The target is a DUF3883 domain-containing protein from an unclassified Mesorhizobium.

Target sequence: MDRDQKVGARGEEIVYRAELERVRLLGHGEPEKHVIWVSRTHPGADHDIRSIDKEGKPLWLEVKSTMGVDGRFEWPQREFEKALRERDQYILWRVYEAHTTHPIAKPFANPAGLLERCMLRVD

Starting antibody Fv, with heavy (HC) and light (LC) chains each numbered sequentially: VH: EVQLVQSGAEVKKPGESLRISCKGSGYNFDDSDIEWVRQMPGKGLEWMGDIGLYLDYINYSPSFQGHVTISADKSISTAYLQWSSLKASDTAMYYCARSESYTPGIFDYWGQGTLVTVSS VL: DIVMTQTPLSLPVTPGEPASISCKSSQSLQQEGLPFNSLTWYLQKPGQSPQLLIYWASRLHSGVPDRFSGSGSGTDFTLKISRVEAEDVGVYYCQNGGKSPVTFGQGTKLEIK

Structure prediction before any mutation:
Amino acid sequence: MDRDQKVGARGEEIVYRAELERVRLLGHGEPEKHVIWVSRTHPGADHDIRSIDKEGKPLWLEVKSTMGVDGRFEWPQREFEKALRERDQYILWRVYEAHTTHPIAKPFANPAGLLERCMLRVD
Amino acid sequence: EVQLVQSGAEVKKPGESLRISCKGSGYNFDDSDIEWVRQMPGKGLEWMGDIGLYLDYINYSPSFQGHVTISADKSISTAYLQWSSLKASDTAMYYCARSESYTPGIFDYWGQGTLVTVSS
Amino acid sequence: DIVMTQTPLSLPVTPGEPASISCKSSQSLQQEGLPFNSLTWYLQKPGQSPQLLIYWASRLHSGVPDRFSGSGSGTDFTLKISRVEAEDVGVYYCQNGGKSPVTFGQGTKLEIK
Repeated sequence: MDRDQKVGARGEEIVYRAELERVRLLGHGEPEKHVIWVSRTHPGADHDIRSIDKEGKPLWLEVKSTMGVDGRFEWPQREFEKALRERDQYILWRVYEAHTTHPIAKPFANPAGLLERCMLRVD
Repeated sequence: EVQLVQSGAEVKKPGESLRISCKGSGYNFDDSDIEWVRQMPGKGLEWMGDIGLYLDYINYSPSFQGHVTISADKSISTAYLQWSSLKASDTAMYYCARSESYTPGIFDYWGQGTLVTVSS
Repeated sequence: DIVMTQTPLSLPVTPGEPASISCKSSQSLQQEGLPFNSLTWYLQKPGQSPQLLIYWASRLHSGVPDRFSGSGSGTDFTLKISRVEAEDVGVYYCQNGGKSPVTFGQGTKLEIK
């Protein structure tokens, strides 16, 4: 794997492990049944991680990692269409400084709505 | 059966150079970080720095920047800590420890330690 | 640098009784955007290397007995042992693992009375 692929994989694992902990803290004794790292087994999927919200409703998580602090990212058409369909149930996770010992992860719910309001920049 | 095996104890004089080693086995060495920790006689733990082997980075504690060199040879699953000129104040136990690249700051396995004694 | 302050520094206990160790950080260890605190506990038994006990403030490392527990968030954290056994003797360290540089508390020496 090249460095960009490693940065992406690290970001996905950070978010995956964090989601397992969040779901465990919601009271689910078997968080692995609710948090699925889809992109690891299905690289063509329209999201990276499937999870649940505090009410048990599905969440679709997309992880975009960068080595910098820049907010720009690429959003392939299939993933963007998923974001449009799922709105508040679709979470964009940005992982900044993903090549360091202290990466910064930030979630953005309904990123399609944020884009419509010019609150995100997409290439 | 994760193991980190460090090189043996060293007795040195001030001004001499030294490189100590930490060899990992029982896991994929390249998917982790190796951390270096100093423990002066009778004192607590001090983080010296780390080397990331998945994304290739090196960080030093400000207290150790410029005083030691951290490196690794992935082909033999070995990390190194090196001094170009030892001081008596470098007398301490030195540990290596592993952290997973996705959970930095959690040192889940530790080497047995290398005692370095620097005296005239 | 985040200062980690442990209390007490010396903790004599009677076997079978509970023990509690406090760790306070000079800044929050809550990871922004993530559901955990980057606070880790280690035990260094006499003559041995440190060993991981608890990570993310409250998660027990594999193989650690369930008489150990961790709690707290933000800047205040606690390690508890429900019933101290002779094998629990040693120095307990808390650690900031979330912000550079990594820093440790001063250590709490647990001894059997």

All structures and binding effects here were predicted from modelled interfaces, not measured.

The first variant, HC Y57P, was predicted to improve binding. In CDR-H2, proline lay against target H99, T100 and T101 just as tyrosine had, so the aromatic ring seemed dispensable. Neighbouring contacts shifted: HC D50 reached target T101, while HC Y54 lost its backbone hydrogen bond to target K6 and met R10. This became the parent sequence.

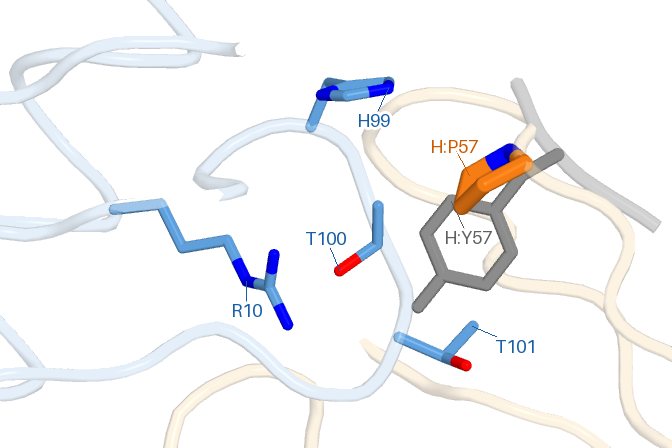
HC Y57P beside target R10, H99, T100 and T101, with the old side chain gray, the new one orange and target residues blue. These views use one predicted model apiece and draw its polar contacts as dashes; the text follows the consensus of the predictions, so the two can differ.

LC S100H came out far behind in the prediction. The CDR-L3 serine had rested against target H102, and with histidine the antibody could not be placed reliably. The larger ring may simply not have fitted.

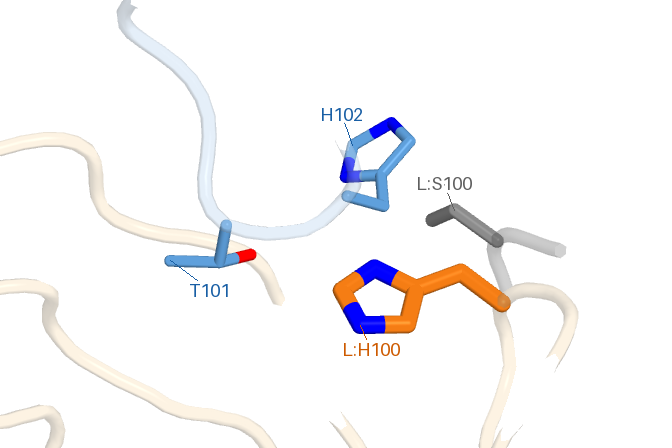
LC S100H near target T101 and H102.

Together, HC P57S and HC T103S were expected to give a stronger binder. HC S57 traded proline's packing for a hydrogen bond to the backbone of target H99. In CDR-H3, threonine had only grazed target R17, and serine made no lasting contact. The hydrogen bond was a plausible explanation, though neither swap was tested alone. Both were kept.

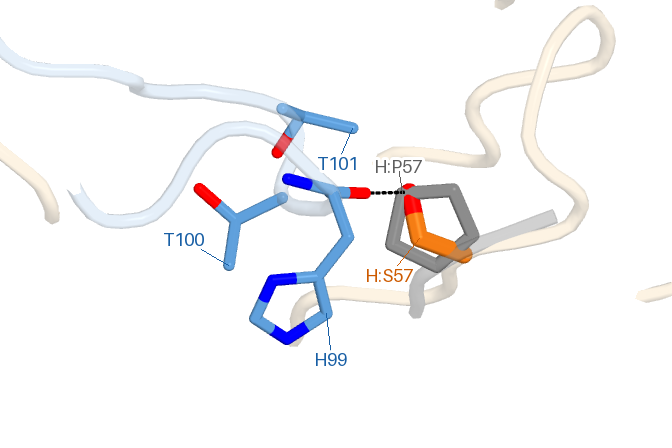
HC P57S with target H99, T100 and T101.

Pairing HC G52K with HC N59V was predicted to impair binding severely. Both original residues had skimmed target T101, the asparagine also H102, and the variant had no dependable binding geometry. Lysine may have crowded this target loop, but valine could have shared the blame.

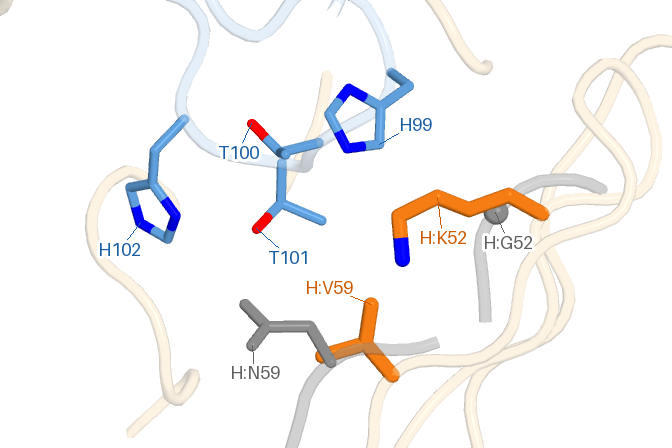
HC G52K and HC N59V alongside target H99 through H102.

The variant with HC S57Y and LC S100G fell far behind in the prediction. It gave up the serine bonded to target H99 and the one touching target H102, and no convincing complex emerged. HC Y57 had been accommodated in the starting antibody, so tyrosine alone was not an obvious cause.

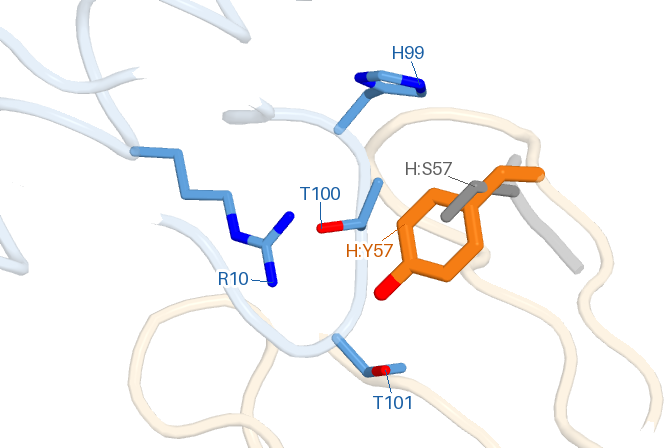
HC S57Y near target R10, H99, T100 and T101.

With HC L55F and HC S57Y, the antibody was expected to be a much weaker binder. Leucine had nestled among target K6, V7 and H99, with a backbone hydrogen bond to R3. Two added rings may have overfilled the space where this target helix met the loop, although the model was too uncertain to show their contacts.

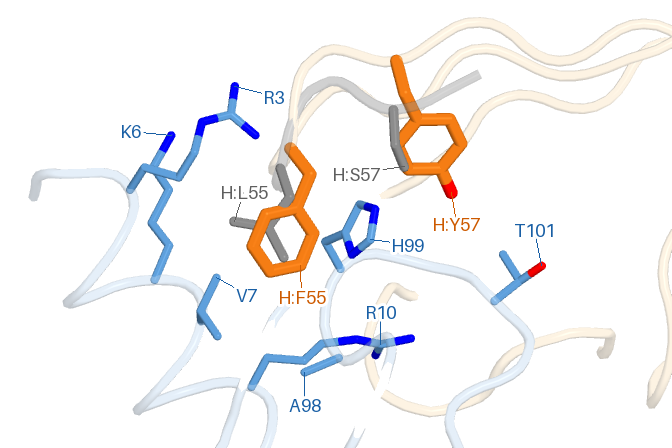
HC L55F and HC S57Y among target residues including R3, K6, V7 and H99.

HC N28T left predicted binding about the same. Neither side chain at this CDR-H1 position engaged the target consistently. HC D33 picked up a contact with target T101 to no evident benefit, and the swap was dropped.

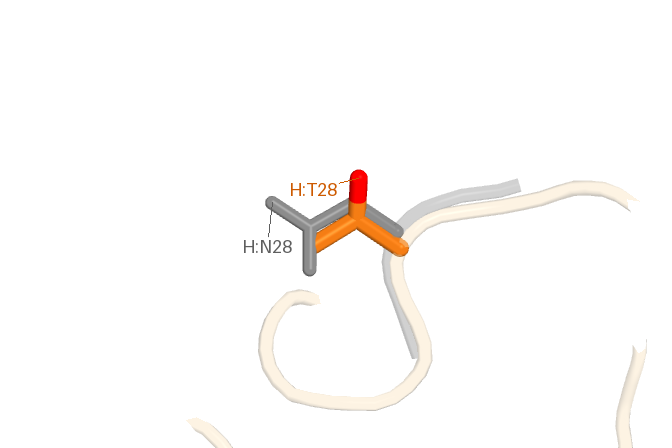
HC N28T, with no target residue close enough to draw.

LC L34M came out ahead in the prediction. The CDR-L1 leucine had leaned on target W93; methionine kept that contact and also reached A18 on a target helix. Its longer, flexible side chain probably fitted this nonpolar patch better. It joined the parent sequence.

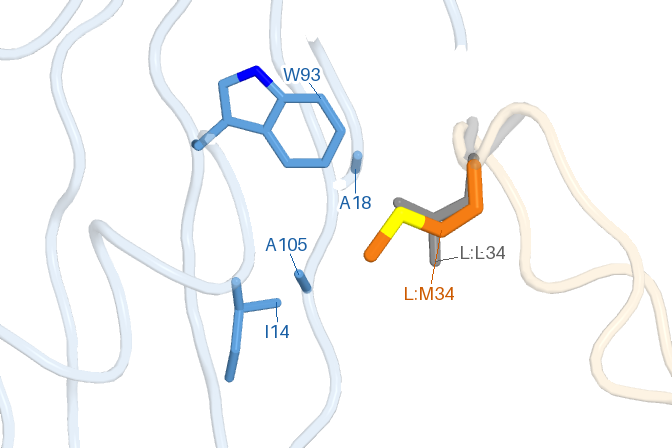
LC L34M with target I14, A18, W93 and A105.

HC D50L made little difference to the prediction and was not kept. Leucine still touched target T101 but could not hydrogen-bond to it as aspartate had, and the bond from HC S57 to target H99 also vanished. New packing, of HC N59 against target T101 and HC P104 against target H102, may have compensated.

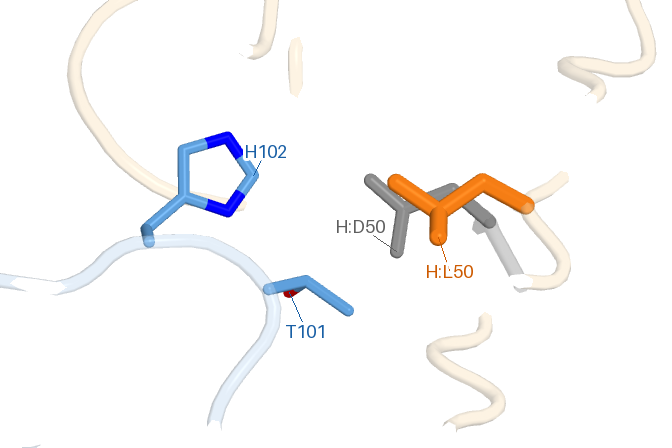
HC D50L beside target T101 and H102.

LC G33P was predicted to impair binding sharply. Proline pressed against target W93 and P107, which glycine had only brushed, while HC Y102 lost touch with target I14. These contacts hardly explained so large a penalty. Perhaps CDR-L1 needed a backbone conformation open to glycine and closed to proline.

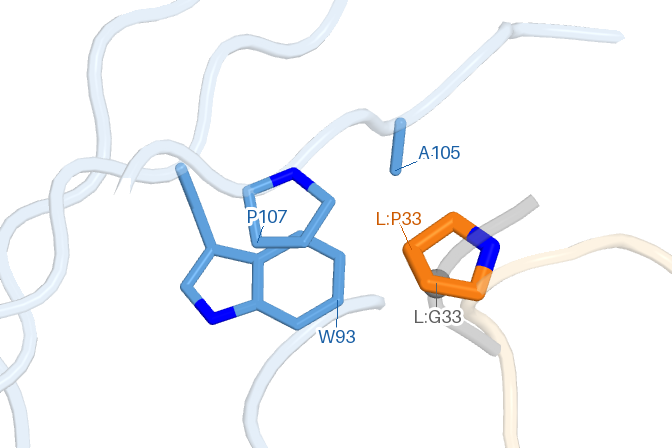
LC G33P near target W93, A105 and P107.

Combining LC F36Y and LC V102R was predicted to improve binding. Tyrosine preserved phenylalanine's contact with target A18. Valine had scarcely reached target H102, whereas arginine, a long hydrogen-bond donor, bonded to the backbone of target T101. HC N59, HC P104 and LC M34 gained contacts with target H102, P103 and A105 respectively, though LC M34 left target A18 and HC Y102 left target I14. A closer fit along the target loop seemed likely, but the credit could not be divided. Both swaps entered the parent sequence.

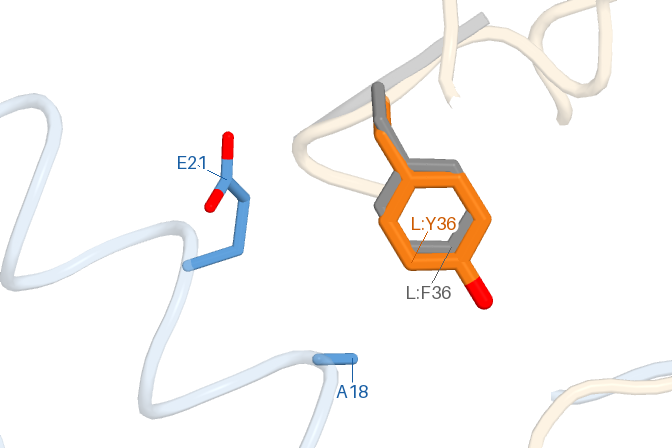
LC F36Y with target A18 and E21.

HC Y102L with the reversion LC R102V was expected to make a far weaker binder. Leucine still met target E13 and R17, but valine lost the bond to target T101, and the recently gained packing disappeared. New links to target R17, a salt bridge from HC E100 and a hydrogen bond from HC S103, did not rescue it. Losing the aromatic ring, the arginine or both could have been responsible.

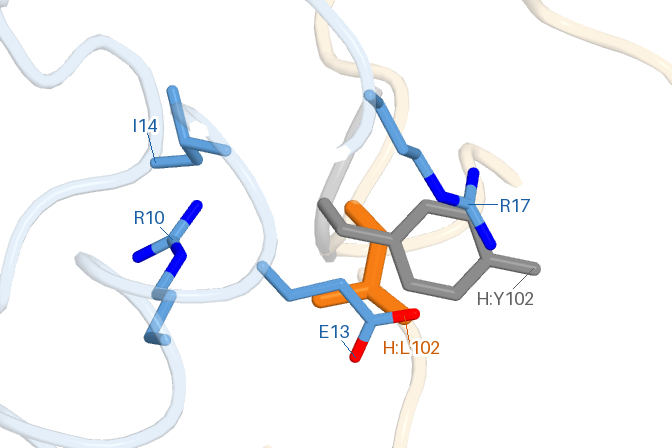
HC Y102L beside target R10, E13, I14 and R17.

HC D33S plus HC S101K came out behind in the prediction. Serine loosened the contact that aspartate had made with target T101, and lysine merely retained the backbone hydrogen bond to target R10. HC Y102 and LC W56 gained packing against target R10 and R17 respectively, but removing an acid and adding a base near these arginines may have been electrostatically unfavorable.

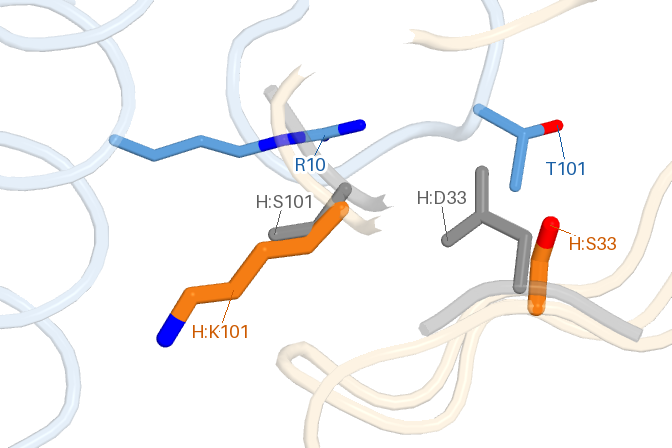
HC S101K and HC D33S with target R10 and T101.

Predicted binding was essentially unchanged by HC I51V. Both side chains lay at the fringe of target T101, so trimming a methyl group apparently cost little. The parent sequence kept isoleucine.

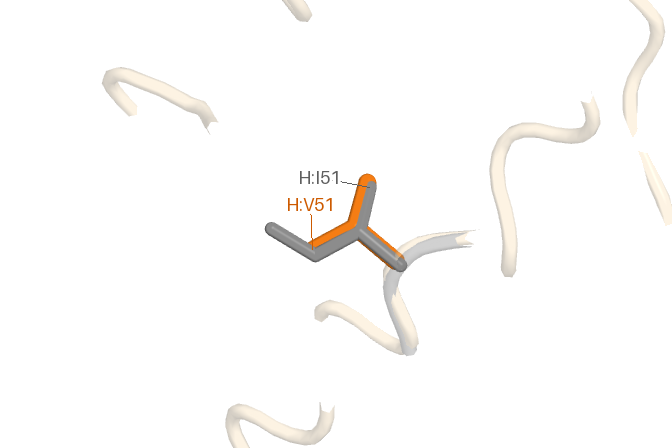
HC I51V, with no target residue within drawing range.

HC G52A was predicted to impair binding greatly. Glycine had lightly touched target T101, and alanine also skimmed H99 and T100. HC S57 now rested against target H99 without its hydrogen bond, and a new salt bridge from HC D33 to target R10 did not make up the difference. Even a methyl group appeared to disturb the fit, consistent with the earlier variant containing lysine here.

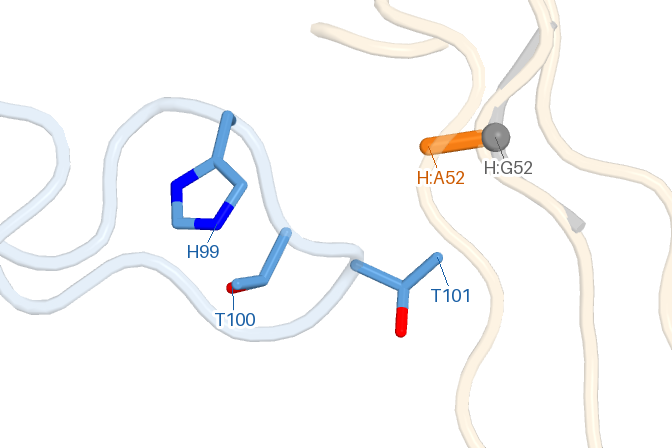
HC G52A near target H99, T100 and T101.

The best design carried HC Y57S and T103S with LC L34M, F36Y and V102R. Its interface was modelled with confidence, and it was expected to be a far stronger binder than the starting antibody.

Final sequence: VH: EVQLVQSGAEVKKPGESLRISCKGSGYNFDDSDIEWVRQMPGKGLEWMGDIGLYLDSINYSPSFQGHVTISADKSISTAYLQWSSLKASDTAMYYCARSESYSPGIFDYWGQGTLVTVSS VL: DIVMTQTPLSLPVTPGEPASISCKSSQSLQQEGMPYNSLTWYLQKPGQSPQLLIYWASRLHSGVPDRFSGSGSGTDFTLKISRVEAEDVGVYYCQNGGKSPRTFGQGTKLEIK

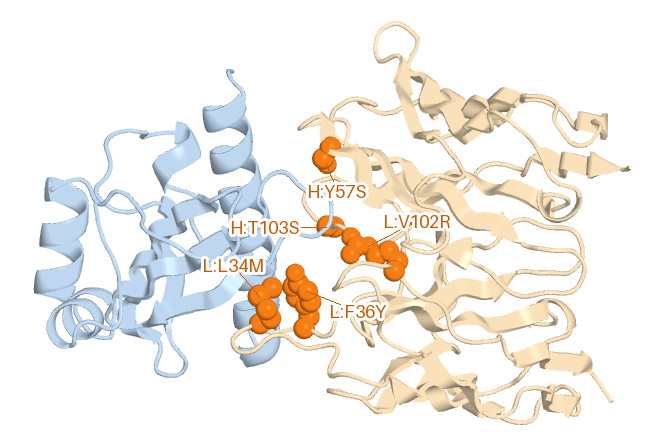
The whole final complex, with the target pale blue, the antibody pale orange and side chains changed from the start as orange spheres.

The predictions favored a close, partly polar fit around the target loop from H99 to P103. That meant glycine at HC 52, small residues at HC 57 and LC 100, and donors able to reach the target backbone, as HC S57 and LC R102 did, although each arrived with a second swap. Near target W93, they favored a flexible hydrophobic side chain at LC 34, with glycine preferred to proline at LC 33.

Along the target helices, the best design retained HC L55 against target K6 and V7, and the aromatic HC Y102 against target E13 and R17; both were replaced only in paired swaps. An aromatic ring at LC 36 covered target A18, while the untested LC P35, W56 and R59 met target E21, the last through a salt bridge. The predictions argued against added bulk beside the target loop at HC 52 or LC 100 and, more tentatively, against extra rings in CDR-H2 or more positive charge near target R10.